# Fitting a nanobody to a mixed hydrophobic and charged surface

How can a binder cover hydrophobic side chains when charged ones lie among them? Burying nonpolar surface is favorable, but burying a charge without a partner is costly. The target here, an HMA domain-containing protein from Paracholeplasma, poses that problem across its strands and neighboring loops.

Target sequence: MFLSIYRIKGIHCGSCISRIEKKALSLGAYKASFDIKEMILKVYYEEVIDNQLFVEEVKSMNYQIDFLASYDEDEIT

Starting nanobody: EVQLVESGGGLVQAGESLRLSCAASGSLSKYPEVGWYRQPPGKQREGVAAIFVGGVTYYAESVKGRFAISKANAKNTVYLQMNSLRPEDTAVYYCKVSRRAIDYWGQGTQVTVSS

Predicted structure:
């Protein structure tokens, strides 16, 4: 069980959020959600995903995104 | 299940500081996200600050430069240092921990900032 977090700017509508979440799911995530005023995206996945590819695809949709961190939640003790 | 108890709220004047504490009943080190939320009177709960494992922090734009989140794993406690308080910071403040997309919330502590 893995969690990646990103900062995203420029999201102002639900359809924009949905498109980004669907992109995360297409890359292997099982859940994606915005938290804290639509500036932090959390992506949950069972297998490691290509975070750089995800970032590049979101940038191609004309959003600013920065990868902040990734965690293996099963190895946090 | 972890239990969270906030403390340190109260009535203060604008420009003053408060430090909130959130004591956890178990180890905080297993939660990748620990954060503070607030609910202003008559409004929806909103995010204030978060700290992720490894020390990555996040702040709402309205509190950047004034608030600081920190975590003491040895004490199973997370803190919110609130400086330069404003009347619009008046709210019930909640701490939250999250793991595997499950959230655990405290009961909240009232912060009231008078002008």
């Amino acid at each position: 069980m893995f969690l990646s977090i990103y900062r995203i700017k420029g999201i102002h509508c639900g359809s924009c959020i949905s498109r980004i979440e669907k992109k995360a799911l297409s890359l292997g995530a099982y859940k994606a959600s915005f938290d804290i005023k639509e500036m932090i995206l959390k992506v949950y996945y069972e297998e490691v995903i290509d975070n750089q590819l995800f970032v590049e695809e979101v940038k191609s949709m004309n959003y600013q995104i920065d990868f902040l961190a990734s965690y293996d939640e099963d190895e946090i003790t | 299940e972890v239990q969270l108890v906030e403390s340190g709220g109260g009535l203060v004047q604008a420009g003053e500081s408060l430090r909130l504490s959130c004591a956890a009943s178990g180890s905080l080190s297993k939660y990748p996200e620990v954060g503070w939320y607030r609910q202003p009177p008559g409004k929806q709960r909103e995010g204030v600050a978060a700290i992720f494992v490894g020390g990555v922090t996040y702040y709402a734009e309205s509190v950047k430069g004034r608030f600081a989140i920190s975590k003491a794993n040895a004490k199973n406690t997370v803190y919110l240092q609130m400086n330069s308080l404003r009347p619009e910071d008046t709210a019930v403040y909640y701490c939250k921990v999250s793991r595997r997309a499950i959230d655990y919330w405290g009961q909240g502590t009232q912060v009231t900032v008078s002008s």

All structures and effects on binding are computed, with none measured in the lab. Numbering runs sequentially along each chain rather than following an antibody scheme. Each mutant is compared with the parent, the best design so far.

## What do Y to I at position 31 and T to L at position 57 do?

Predicted affinity falls, and the starting design remains the parent. These edits remove hydroxyl groups from CDR1 and CDR2, but neither design has a reliable pose, so contacts cannot explain the drop.

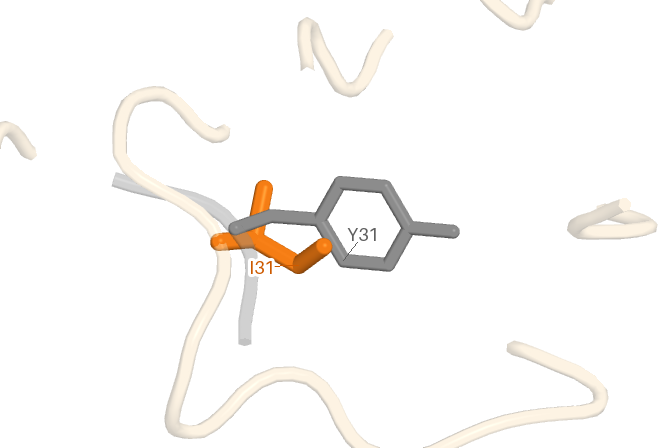
Y to I at position 31, with the old binder laid onto the new pose and no target residue close enough to draw; close-ups show old side chains in gray, new ones in orange and target residues in blue. Here and below, any dashes link polar atoms that lie close in one sampled model; the text goes by what most predictions agree on, which may be fewer bonds.

## What about K to I at position 30 and A to V at position 101?

The pair lowers predicted affinity and is dropped. CDR1 loses a positive charge and CDR3 gains a branched side chain, yet the model still cannot place the binder with confidence.

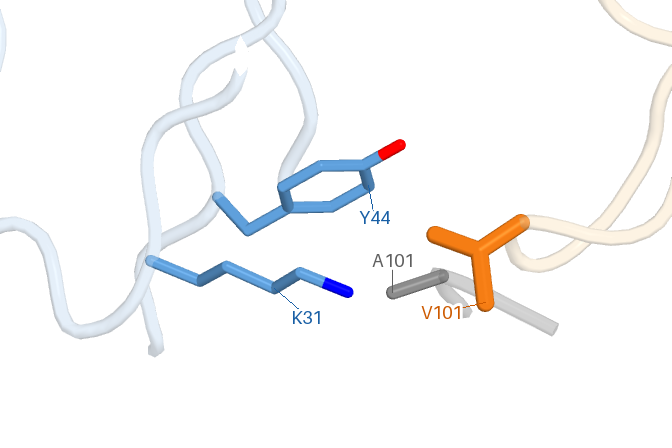
A to V at position 101, with target K31 and Y44.

## What follows from P to I at position 32 and Y to W at position 58?

Predicted affinity falls, so the parent stays. The edits free the CDR1 backbone from proline's constraint and enlarge a CDR2 ring. With no dependable pose, the cause is unclear.

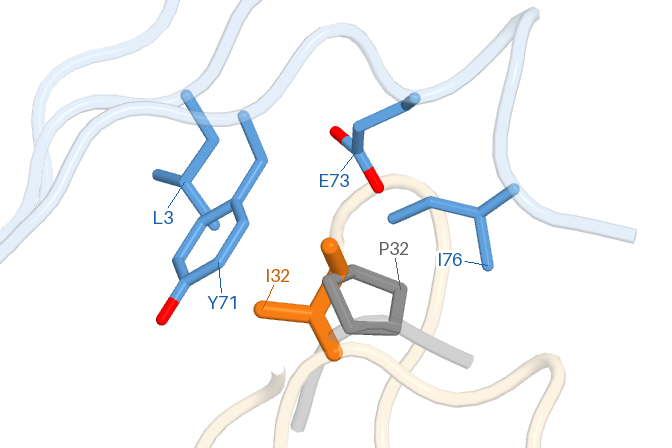
P to I at position 32, with target L3, Y71, E73 and I76.

## What does Y to V at position 58 do?

Predicted affinity rises sharply, and this mutant becomes the parent. A confident pose emerges, with V58 of CDR2 resting against target I36 and I40. A compact hydrophobic side chain probably fits beside these isoleucines where an aromatic ring is too bulky.

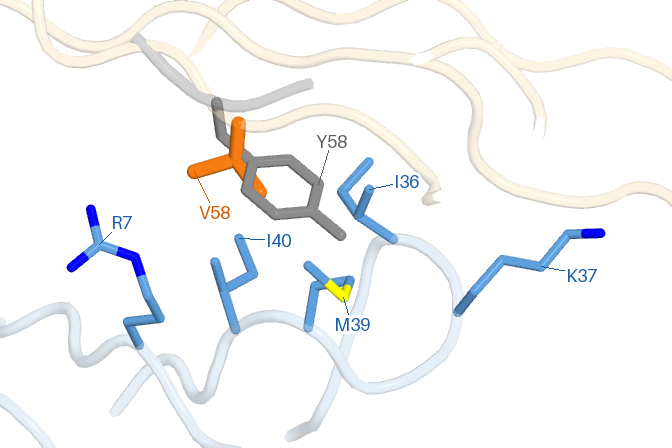
Y to V at position 58, with target R7, I36, K37, M39 and I40.

## How do P to F at position 32 and F to Y at position 52 fare?

They lower predicted affinity and are discarded. In CDR1, P32 touches target L3, E73 and I76, whereas F32 reaches only L3. In CDR2, F52 lies against target I5, I40 and Y71, whereas Y52 keeps only I5. Binder E33 also stops packing against target K42. Either the larger ring at 32 or the added hydroxyl at 52 could be spoiling a close fit.

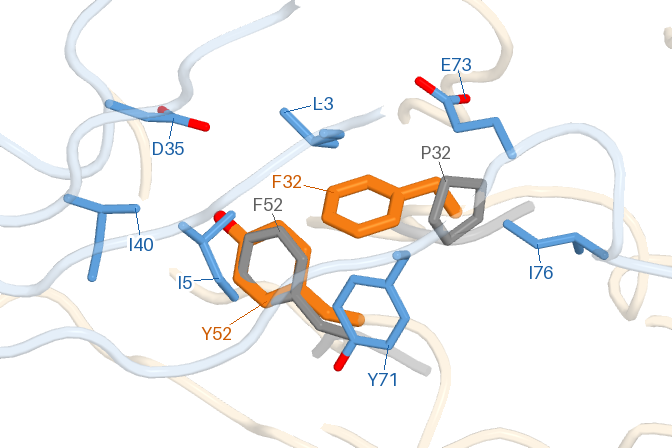
P to F at position 32 and F to Y at position 52, with target L3, I5, I40, Y71, E73 and I76.

## What happens with R to G at position 100?

Predicted affinity falls, and R100 stays in CDR3. The arginine packs against target M1 and E73 and forms a salt bridge with D74; glycine retains only the backbone hydrogen bond to E73. Binder R99 gains a hydrogen bond, but binder S29, E33 and A101 each lose a contact. Lost packing or a floppier loop may be responsible.

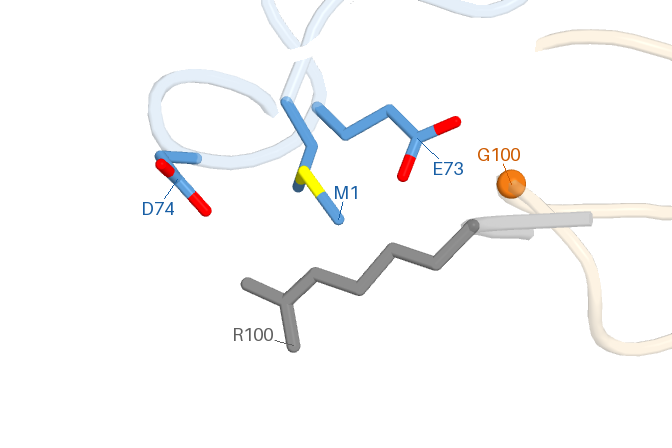
R to G at position 100, with target M1, E73 and D74.

## What do Y to M at position 31 and R to Q at position 99 change?

Predicted affinity holds about level, and neither edit is kept. Y31 in CDR1 only grazes target I76, and M31 finds no lasting contact. In CDR3, Q99 loses the arginine's hydrogen bond to the backbone of target E73. Gains elsewhere, including a hydrogen bond from binder E33 to target Y44, may offset the losses.

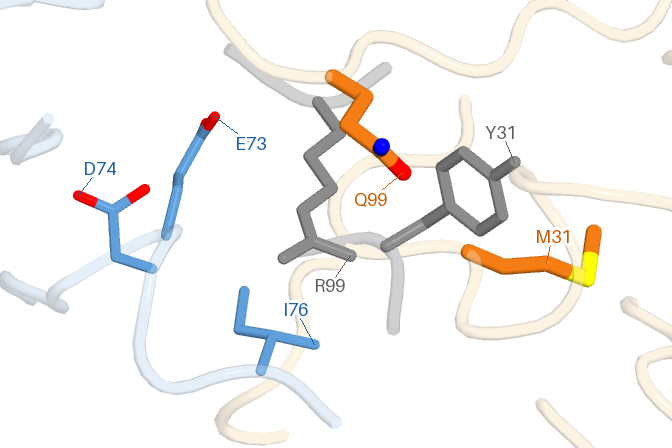
Y to M at position 31 and R to Q at position 99, with target E73, D74 and I76.

## What about S to D at position 29?

There is little change in predicted affinity, so the parent stands. S29 in CDR1 hydrogen-bonds to the backbone of target T77, while D29 merely brushes I76 and T77. Binder V56 picks up contact with target L68. The serine's bond appears dispensable.

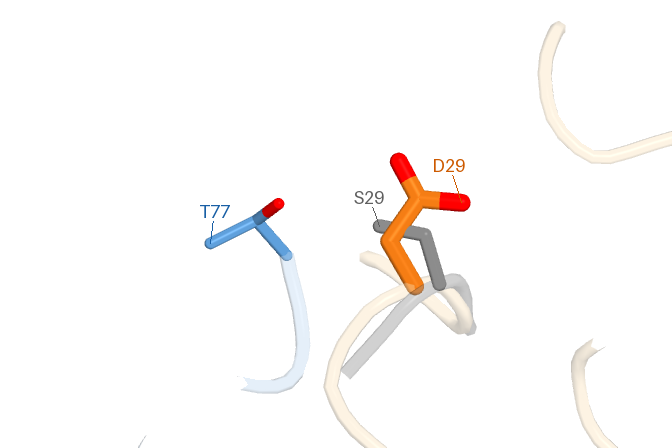
S to D at position 29, with target T77.

## What comes of V to G at position 34 and A to S at position 101?

Predicted affinity rises, and both edits enter the parent. In CDR3, S101 keeps alanine's contact with target Y44 and adds packing and a backbone hydrogen bond with target K31. Position 34 in CDR1 has no steady target contact either way, but neighboring E33 shifts: it leaves the like charge of target D35, trades packing on K42 for L3, and hydrogen-bonds to Y44. Glycine may let the loop settle, though neither edit is tested alone.

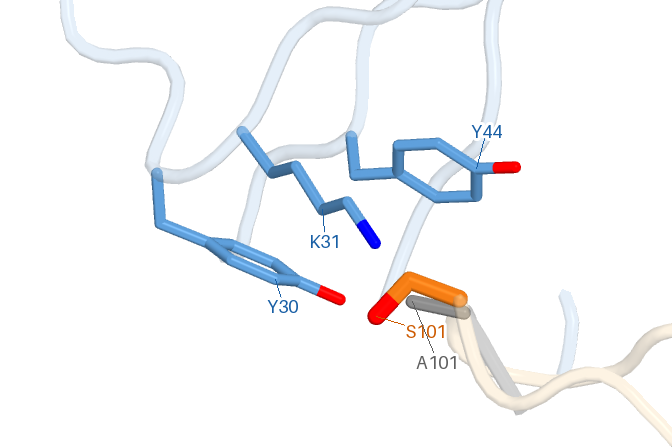
A to S at position 101, with target Y30, K31 and Y44.

## What does V to F at position 56 do?

Predicted affinity stays about the same, and the edit is not kept. V56 in CDR2 only skims target L68, A69 and Y71, while F56 leans firmly on L68. Binder E33, however, moves near the like charge of target E73, which may cancel any benefit.

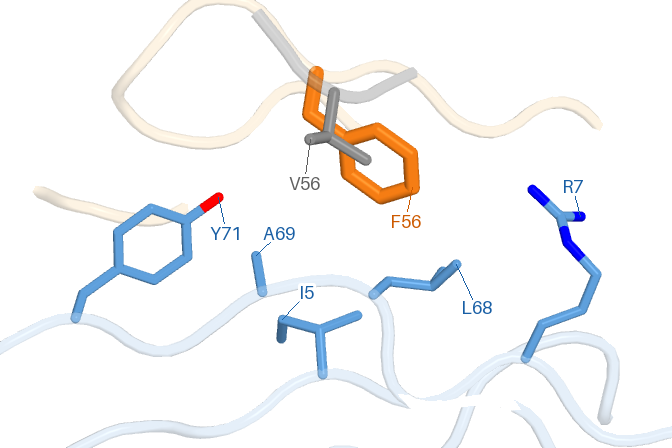
V to F at position 56, with target I5, R7, L68, A69 and Y71.

## How do V to Y at position 58 and S to A at position 101 fare?

Predicted affinity falls steeply, and the parent is retained. These reversions leave no reliable pose, in place of one where binder V58 meets target I36 and I40 and binder S101 meets target K31 and Y44. The tyrosine is the likelier cause, since an earlier parent docks confidently with V58 and A101.

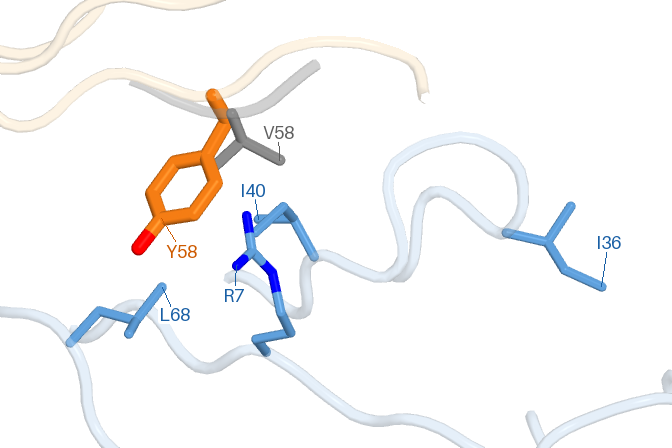
V to Y at position 58, with target R7, I36, I40 and L68.

## What happens with E to I at position 33?

A large fall in predicted affinity rules this mutant out. In the parent, E33 of CDR1 forms a salt bridge with target K42, hydrogen-bonds to Y44 and packs against L3 and Y44. Isoleucine can make neither polar interaction, and the pose becomes uncertain. Covering that lysine and hydroxyl without a partner is probably costly.

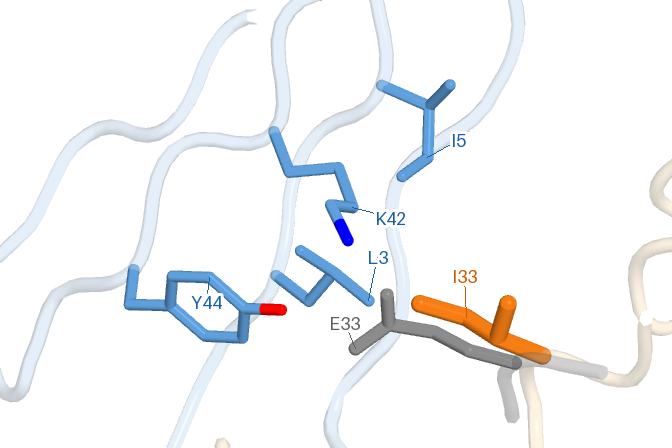
E to I at position 33, with target L3, I5, K42 and Y44.

## What do V to L at position 53 and V to I at position 56 change?

Predicted affinity rises, and both CDR2 edits are carried forward. L53 preserves valine's backbone hydrogen bond to target Y71 and its packing against Y71 and I76. I56 turns glancing contacts into packing against target I5 and L68. Binder P32, Y37 and V58 gain contacts with target Y71, I36 and M39 respectively, while binder S101 stops packing on target K31. Slightly larger aliphatic groups seem to fill the hydrophobic surface better, though the credit cannot be divided.

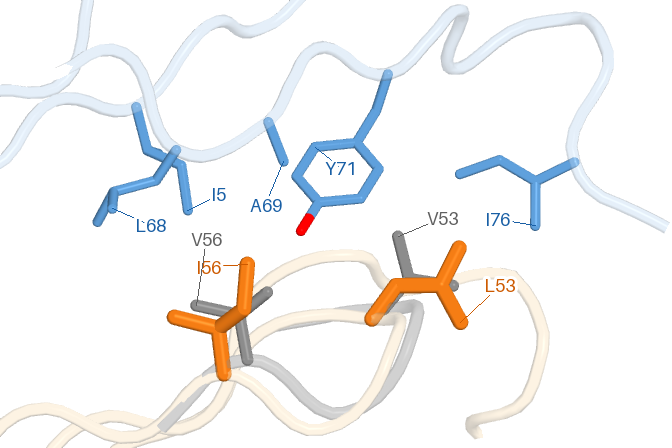
V to L at position 53 and V to I at position 56, with target I5, L68, A69, Y71 and I76.

## What follows from P to L at position 32 and E to G at position 33?

Predicted affinity falls sharply, and the parent stays. No trustworthy pose remains. Binder P32 sits among target L3, Y71, E73 and I76 in the parent, while E33 pairs with K42 and Y44. Losing the carboxylate could be enough, and a more flexible CDR1 may add to the cost.

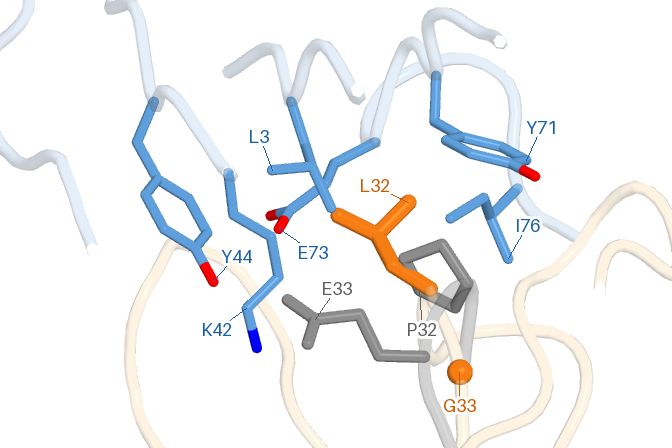
P to L at position 32 and E to G at position 33, with target L3, K42, Y44, Y71, E73 and I76.

## What about E to Y at position 33 and F to Y at position 52?

This pair brings a steep fall in predicted affinity and is dropped. The model can no longer place the binder reliably. Y33 lacks a charge to pair with target K42, and Y52 adds a hydroxyl to a ring that, in the parent, lies among target I5, I40, K42 and Y71. Either could contribute.

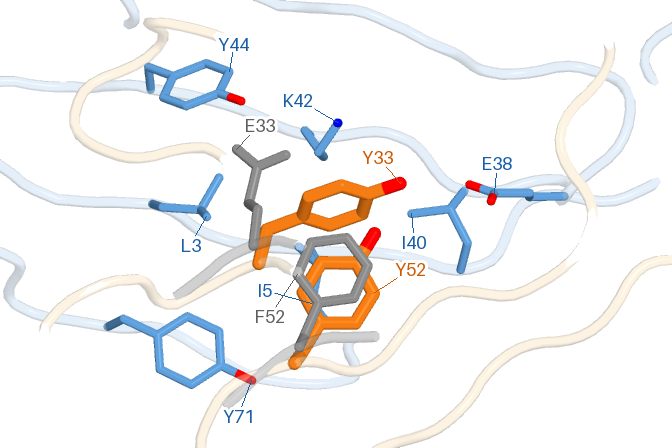
E to Y at position 33 and F to Y at position 52, with target L3, I5, I40, K42, Y44 and Y71.

## What does R to V at position 100 do?

Predicted affinity is essentially unchanged, so the parent stands. Valine gives up the salt bridge from CDR3 to target D74 but keeps the packing against M1 and E73 and the backbone hydrogen bond to E73. Set beside the glycine mutant, this suggests that having a side chain to pack matters more than its charge.

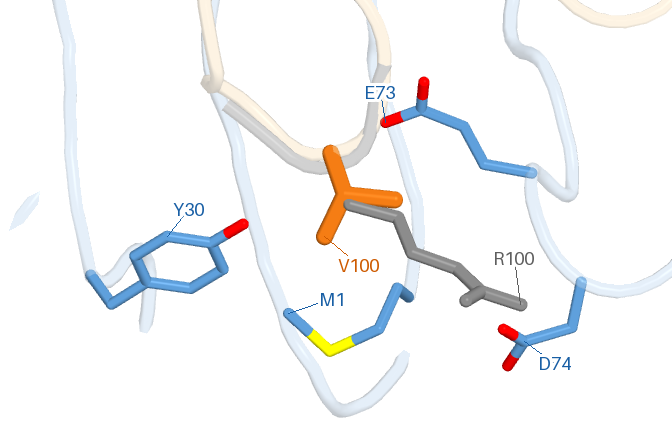
R to V at position 100, with target M1, Y30, E73 and D74.

## How do K to L at position 30 and R to K at position 100 fare?

They leave predicted affinity about level and are not adopted. Binder K100 reproduces the arginine's contacts with target M1, E73 and D74. In CDR1, L30 swaps a faint touch on target I76 for packing on T77, with no evident benefit.

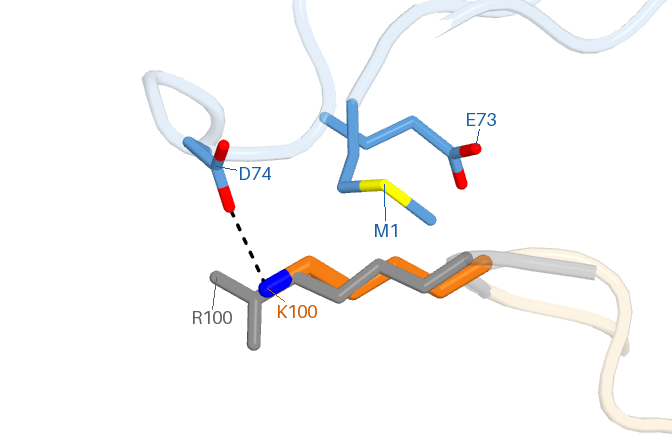
R to K at position 100, with target M1, E73 and D74.

## What happens with A to S at position 50?

Predicted affinity falls, and A50 stays in CDR2. Alanine rests against target I36, whereas serine hydrogen-bonds to target E38 instead. Despite small gains elsewhere, binder framework residue Y37 loses its hydrogen bond to target D35 and its packing against D35 and I36. The new polar contacts apparently fail to repay those losses.

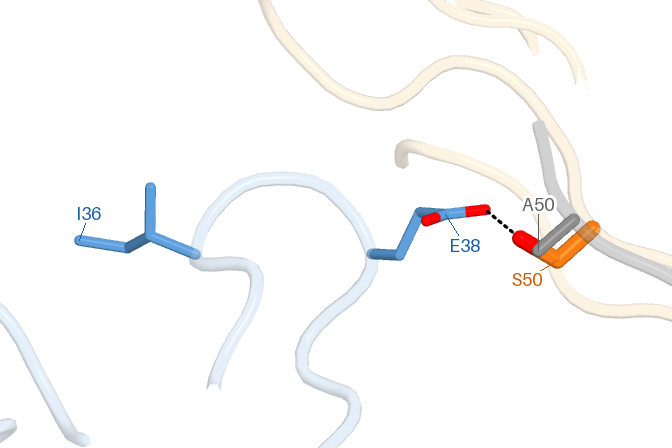
A to S at position 50, with target I36 and E38.

## What this target wants from a binder

The best design carries G34, L53, I56, V58 and S101. Its modelled interface is confident, and its predicted affinity is far above that of the start.

Final nanobody: EVQLVESGGGLVQAGESLRLSCAASGSLSKYPEGGWYRQPPGKQREGVAAIFLGGITVYAESVKGRFAISKANAKNTVYLQMNSLRPEDTAVYYCKVSRRSIDYWGQGTQVTVSS

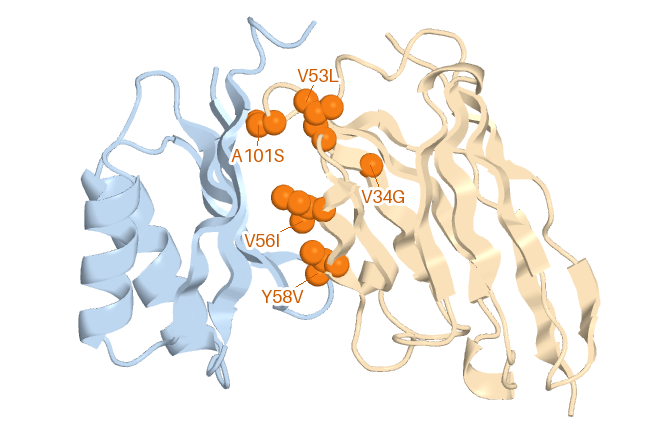
The final complex, with the target in pale blue, the binder in pale orange and side chains that differ from the start as orange spheres.

The predictions favor a closely fitted, hydrophobic CDR2. The clearest preference is a compact side chain at binder position 58, where valine meets target I36, M39 and I40. Binder A50 covers target I36, F52 spans I5, I40 and Y71, and the paired L53 and I56 extend the patch to I76 and L68.

They also favor an acid at binder position 33, facing target K42 and Y44, next to a proline at 32. Position 100 benefits from a side chain that packs against target M1 and E73, but its charge appears optional. G34 and S101 are supported only as a pair. Binder Y37 and K96 engage target D35, and binder E46 pairs with target K37, though none of these is edited.

The predictions argue against an aromatic ring at binder position 58, loss of the carboxylate at 33, serine at 50 and glycine at 100. Replacing P32 or adding a hydroxyl to F52 also looks unfavorable, although those edits appear only in combinations.